# Reading side-chain swaps in a minibinder for RelE

The target is the bacterial addiction module toxin RelE.

Target sequence: MRELLVSTLFKKDMKRAAKRGKDPAKLDRIINKIVAKEPLEFRHRPHRLSGDWTPCWECHIEPDWLLIWDEDEESVTLVRTGTHSDLFD

Starting minibinder: QNENENGIRRVDLEAARALALKVSRELPGVSEEEVLEYSLYIYVMADDEEFLEFAKRLILAHQ

In silico complex, binder last:
């Protein structure tokens, strides 16, 4: 069973999303699929990031609510979550 | 100059499930199955009582 790891920044990101009224169950369901190696639905558009984010993945929980994570055979690390502006501006 | 240091900690998914079930006893009108959908959120917030209380209210509001 793979380990799930979270950063302090991810925890702060989760708190910010919750204060904005985002539904944490949507995030939780996607994370569970990632940990279980289950495919995400097409609408979440999972893809690899490049550059400084390599080898992280990104998907869309909602159109402007992103999840960034890294994974290998033993673990999933939750890196960031938030709007495009939160993460890239 | 910039700040990149972040603690990384392991989430015990079985412990997260157990905590969510414990929390569900405090949330009248919300099924255990529904509270389990928030297991990671509850687990991450549990080290800060104000955020844990916020999480409980948020779960109730989504009912």

All structures and binding outcomes here are computed predictions, not laboratory measurements.

## V11L

Binder V11 sits in a loop, resting against target L4 and V6 and sharing a backbone hydrogen bond with L4. What happens when it becomes the longer leucine?

The swap scores below the starting design, which remains the reference, the best design so far. Leucine keeps the same partners and the hydrogen bond, so the contacts do not explain the drop. The site may simply fit valine's compact shape better.

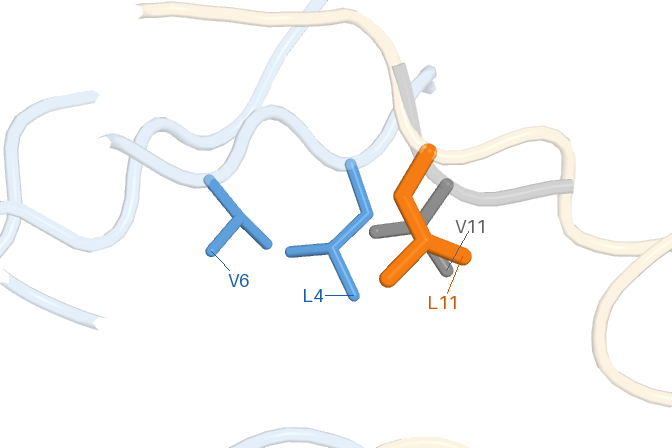
V11L beside target L4 and V6, with the old side chain in gray, the new one in orange and target residues in blue. Only one of the repeated predictions is pictured each time, with dashes for its possible hydrogen bonds; the text goes by what most predictions agree on, which may be fewer bonds.

## L58T

In the binder's fourth helix, L58 lies against target A18 and P24. How does a smaller, more polar threonine fare there?

It is predicted to strengthen binding greatly, and L58T is carried forward in the new reference. T58 touches only target P24. Elsewhere, binder V44 reaches target V6, and a backbone hydrogen bond to target D28 is gained at binder Y41 and lost at S39. Less bulk may let the neighboring helix settle more favorably.

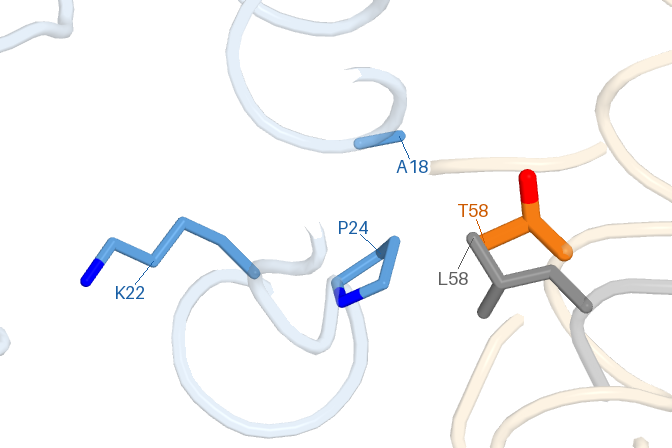
L58T with target A18, K22 and P24.

## Y41F

Binder Y41, in the third helix, contacts target M14 and P24 while its backbone bonds to target D28. Does removing its hydroxyl, to give phenylalanine, matter?

The swap is predicted to be tolerated, with no clear gain, so the reference keeps tyrosine. F41 holds the same contacts and adds target A18, suggesting that the hydroxyl contributes little.

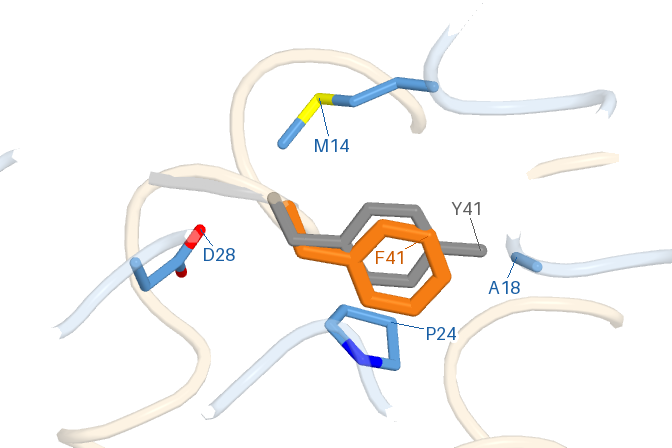
Y41F among target M14, A18, P24 and D28.

## H62R

Near the end of the binder's fourth helix, H62 touches target D23 and hydrogen bonds to the backbone of target K22. What does a positively charged arginine do here?

This trial scores far below the reference. R62 forms a salt bridge with target D23 but loses the K22 bond, and binder Y38 loses its own hydrogen bond to D23. The long side chain may disturb the arrangement around this target loop, costing more than the charge pair returns.

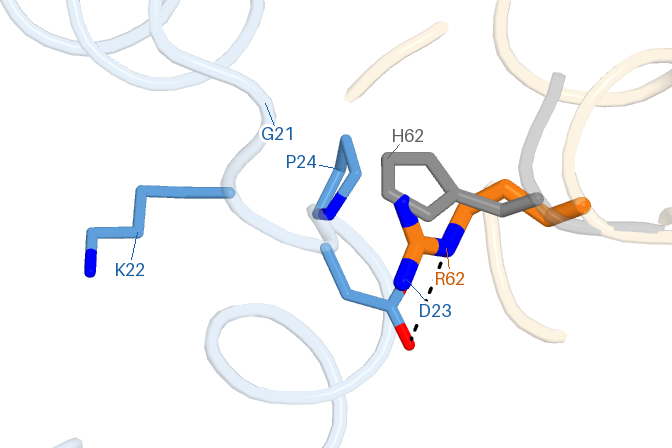
H62R beside target G21, K22, D23 and P24.

## V11F

Binder V11 meets two hydrophobic side chains on the target's strand, L4 and V6. How does phenylalanine's aromatic ring compare?

Predicted binding weakens sharply. F11 retains both partners, but binder L40 leaves target L4 and D28, and binder Y41 loses its backbone bond to D28. The ring probably needs enough room to displace the third helix.

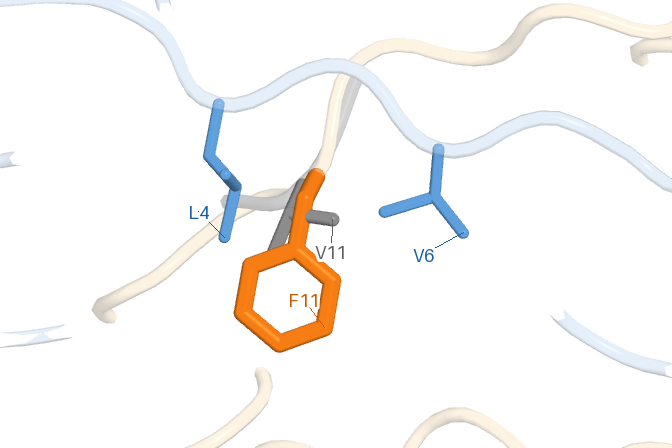
V11F against target L4 and V6.

## V11I

Isoleucine branches close to the backbone, as valine does, and has one more carbon. What follows when it replaces binder V11 against target L4 and V6?

The design scores below the reference. The local contacts persist, while binder V44 loses target V6 and binder M45 moves from target K11 and M14 to K15. Even one added carbon appears to unsettle the nearby packing.

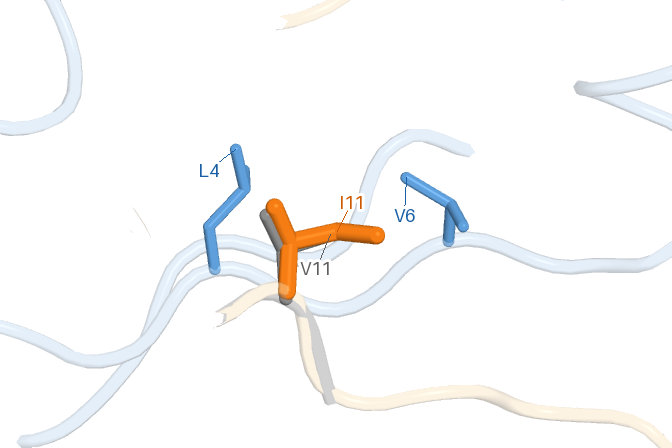
V11I next to target L4 and V6.

## V11Y

Tyrosine offers a ring with a hydroxyl that can form hydrogen bonds. How does it do in place of binder V11, which lies on target L4 and V6?

The swap is predicted to be highly damaging, and valine stays. Y11 keeps target L4 but loses V6, and the hydrogen bonds from binder Y38 to target D23 and from binder Y41 to target D28 disappear. Size is the likely common cause, since both larger aliphatic residues score below valine and both aromatics far below.

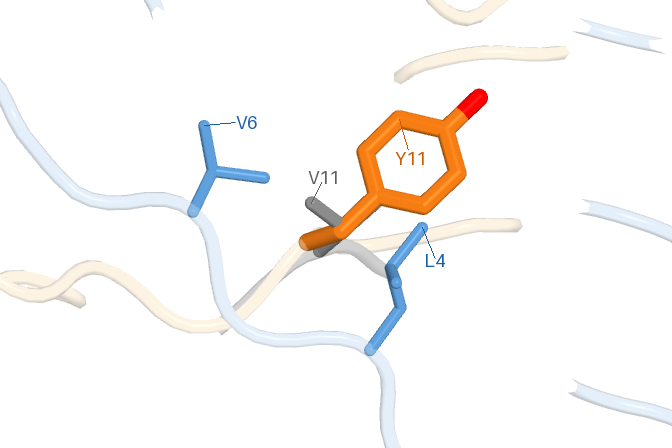
V11Y with target L4 and V6.

## Y41I

The ring of binder Y41 rests on target M14 and P24, and its backbone bonds to target D28. Can isoleucine, also hydrophobic, fill the role?

Isoleucine scores far below the reference. It still touches target M14 and P24, but the backbone bond goes, as does the bond between binder Y38 and target D23. Branching at the first side-chain carbon is often awkward in a helix and may change how this one sits.

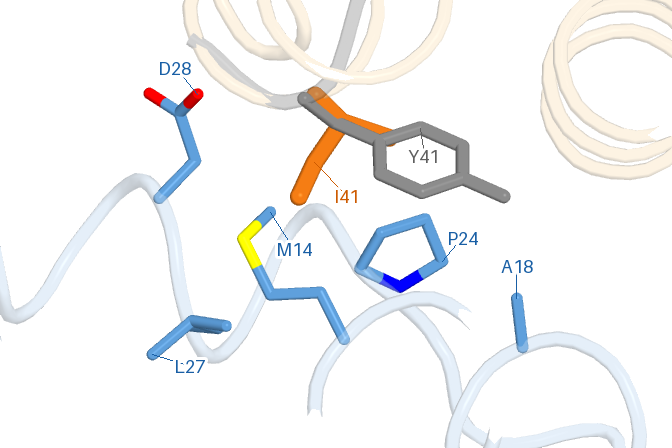
Y41I among target M14, A18, P24, L27 and D28.

## R9A

Binder R9 belongs to a strand that pairs with the target's, engaging target V6 through both a backbone hydrogen bond and packing. What comes of trimming it to alanine?

The swap is predicted to weaken binding and is not kept. A9 preserves the backbone bond, but neither it nor binder V44 packs against target V6 now. Arginine's long hydrocarbon stem probably helps cover that valine, a service a charged residue can provide without a salt bridge.

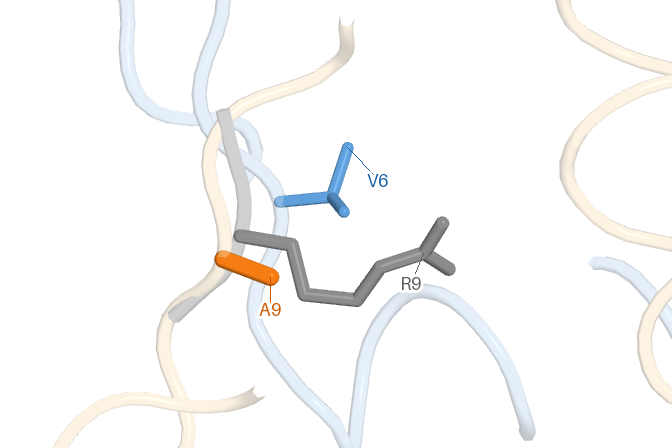
R9A opposite target V6.

## Y38W

In the third helix, binder Y38 lies across target D23, P24 and A25 and hydrogen bonds to D23. What does tryptophan's broader ring make of this surface?

A large loss in binding is predicted. W38 touches only target P24, and the backbones of binder L40 and Y41 both lose their bonds to target D28. Tyrosine's size and hydroxyl both seem suited to the site, though this swap cannot separate the two.

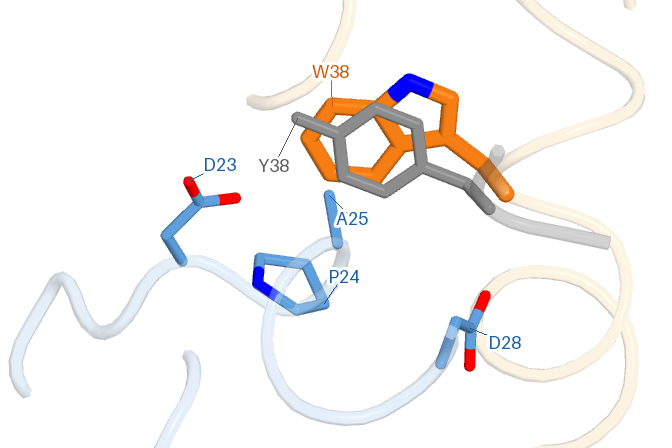
Y38W near target D23, P24, A25 and D28.

## F51D

Binder F51, in the fourth helix, leans on target K11 and K15. What happens if its ring gives way to a small, negatively charged aspartate?

The swap is predicted to be advantageous, so the reference now carries both L58T and F51D. D51 still touches the two lysines and forms a salt bridge with each, while the backbone of binder S39 regains its bond to target D28. A carboxylate likely complements this positive patch better than a neutral ring.

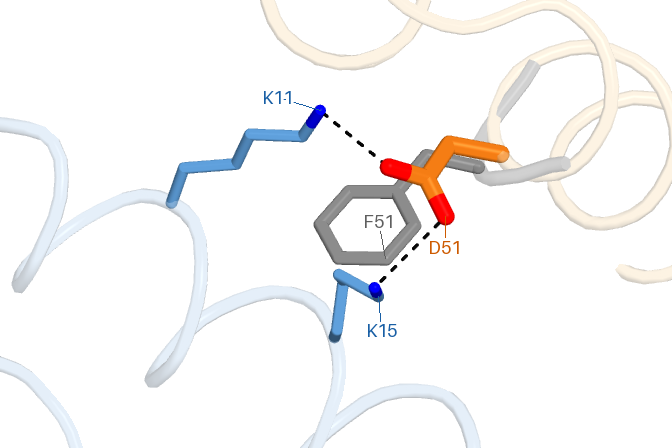
F51D with target K11 and K15.

## Y41L

In this reference, binder Y41 touches target M14, A18 and P24 and bonds through its backbone to target D28. How does leucine perform in its place?

It scores about level with the reference, which is retained. L41 keeps target M14 and P24 but gives up A18 and the D28 bond. Neither that bond nor a ring therefore seems essential, which points to branching as isoleucine's problem, although that trial lacks F51D.

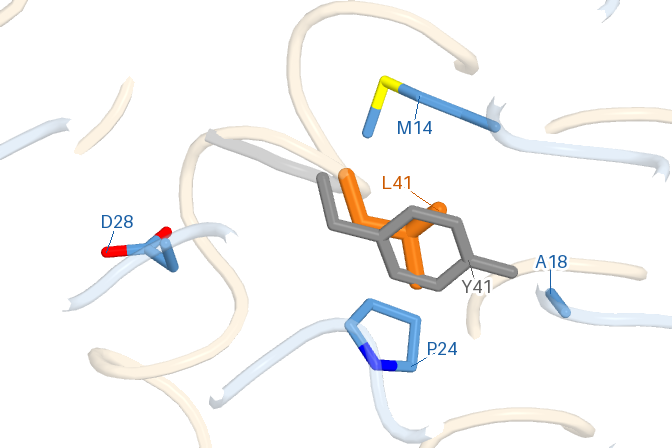
Y41L among target M14, A18, P24 and D28.

## M45Q

From the third helix, binder M45 reaches target K11, M14 and K15. Does glutamine, similar in length but polar, change the picture?

Predicted binding is essentially unchanged, and methionine stays. Q45 loses target M14 and K15 but still touches K11 and hydrogen bonds to its backbone. The new bond may offset the lost packing.

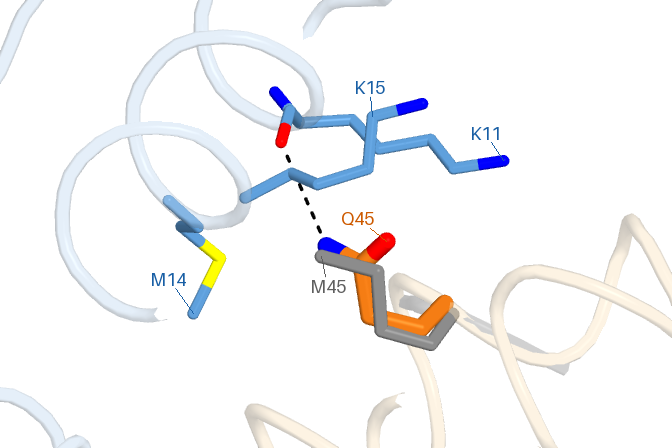
M45Q beside target K11, M14 and K15.

## H62N

Binder H62 still contacts target D23 and bonds to the backbone of target K22. What is the effect of a short, neutral asparagine?

The swap is predicted to be neutral, leaving the reference as it is. N62 keeps target D23 and loses the K22 bond. That bond thus looks dispensable, and arginine's poor result more likely reflects its length or charge.

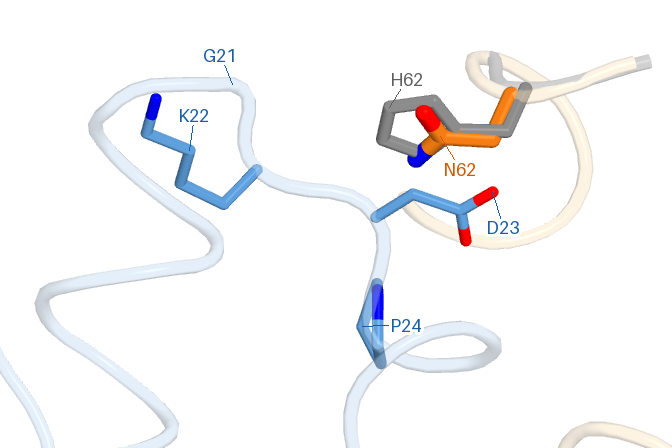
H62N alongside target G21, K22, D23 and P24.

## V44S

Binder V44, in the third helix, nestles among target V6, K11 and M14. How does the interface respond to a small, polar serine?

The two designs score about the same, so valine is retained. S44 touches only target M14, and the contacts do not show what makes up for the others. This position may contribute less than its central location suggests.

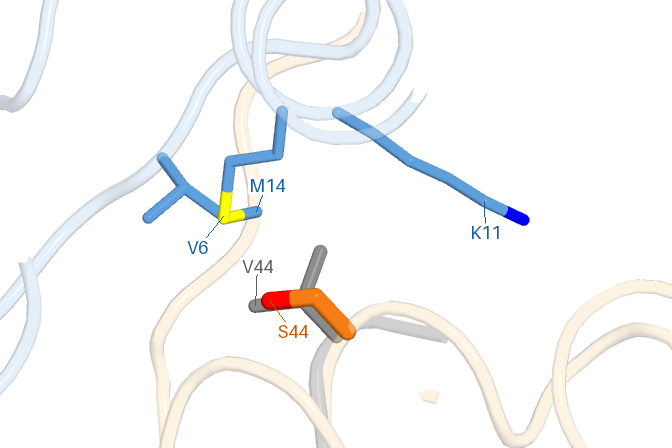
V44S with target V6, K11 and M14.

## I8N

On the binder's strand, I8 covers target L5 and S7. What results from exchanging it for polar asparagine?

The swap is predicted to be tolerated, without displacing the reference. N8 keeps target L5 and loses S7, while binder G7 loses its backbone bond with target T8. Binder N4 now touches target L5, which may compensate.

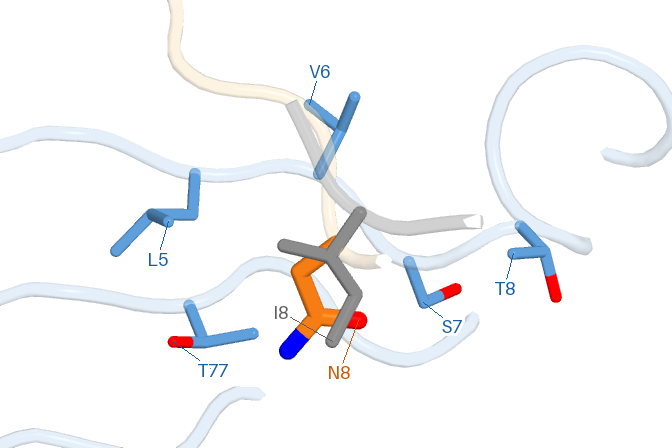
I8N near target L5, V6, S7, T8 and T77.

## The final design and what RelE asks of a binder

The best design overall carries L58T and F51D. It scores far above the start, and its interface is predicted with confidence.

Final sequence: QNENENGIRRVDLEAARALALKVSRELPGVSEEEVLEYSLYIYVMADDEEDLEFAKRTILAHQ

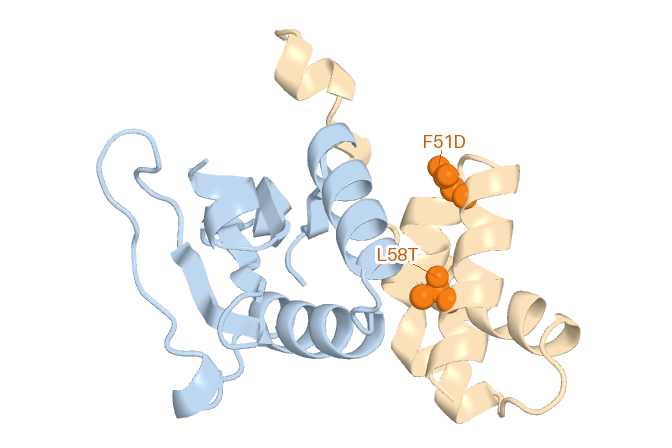
The final complex, with the target in pale blue, the binder in pale orange and the side chains changed by L58T and F51D as orange spheres.

Along the target's strand, the predictions favor backbone pairing from binder R9 and V11 to target V6 and L4. Position 11 does best with compact valine, and position 9 with a side chain long enough to cover target V6.

In the third helix, they favor tyrosine at binder position 38 against target D23 to A25, and tyrosine, phenylalanine or leucine at 41 against target M14 and P24. This helix also bonds through its backbone to target D28, sets binder L40 against target L4 and I31, and pairs binder E37 with target R29, though neither L40 nor E37 is varied here.

In the fourth helix, the predictions prefer an acid at binder position 51 facing target K11 and K15, the smaller threonine at 58 beside target P24, and histidine or asparagine at 62. Elsewhere, binder positions 8, 44 and 45 each accept the polar residue tried. The choices to avoid, all predicted to weaken binding, are larger residues at 11, alanine at 9, tryptophan at 38, isoleucine at 41 and arginine at 62.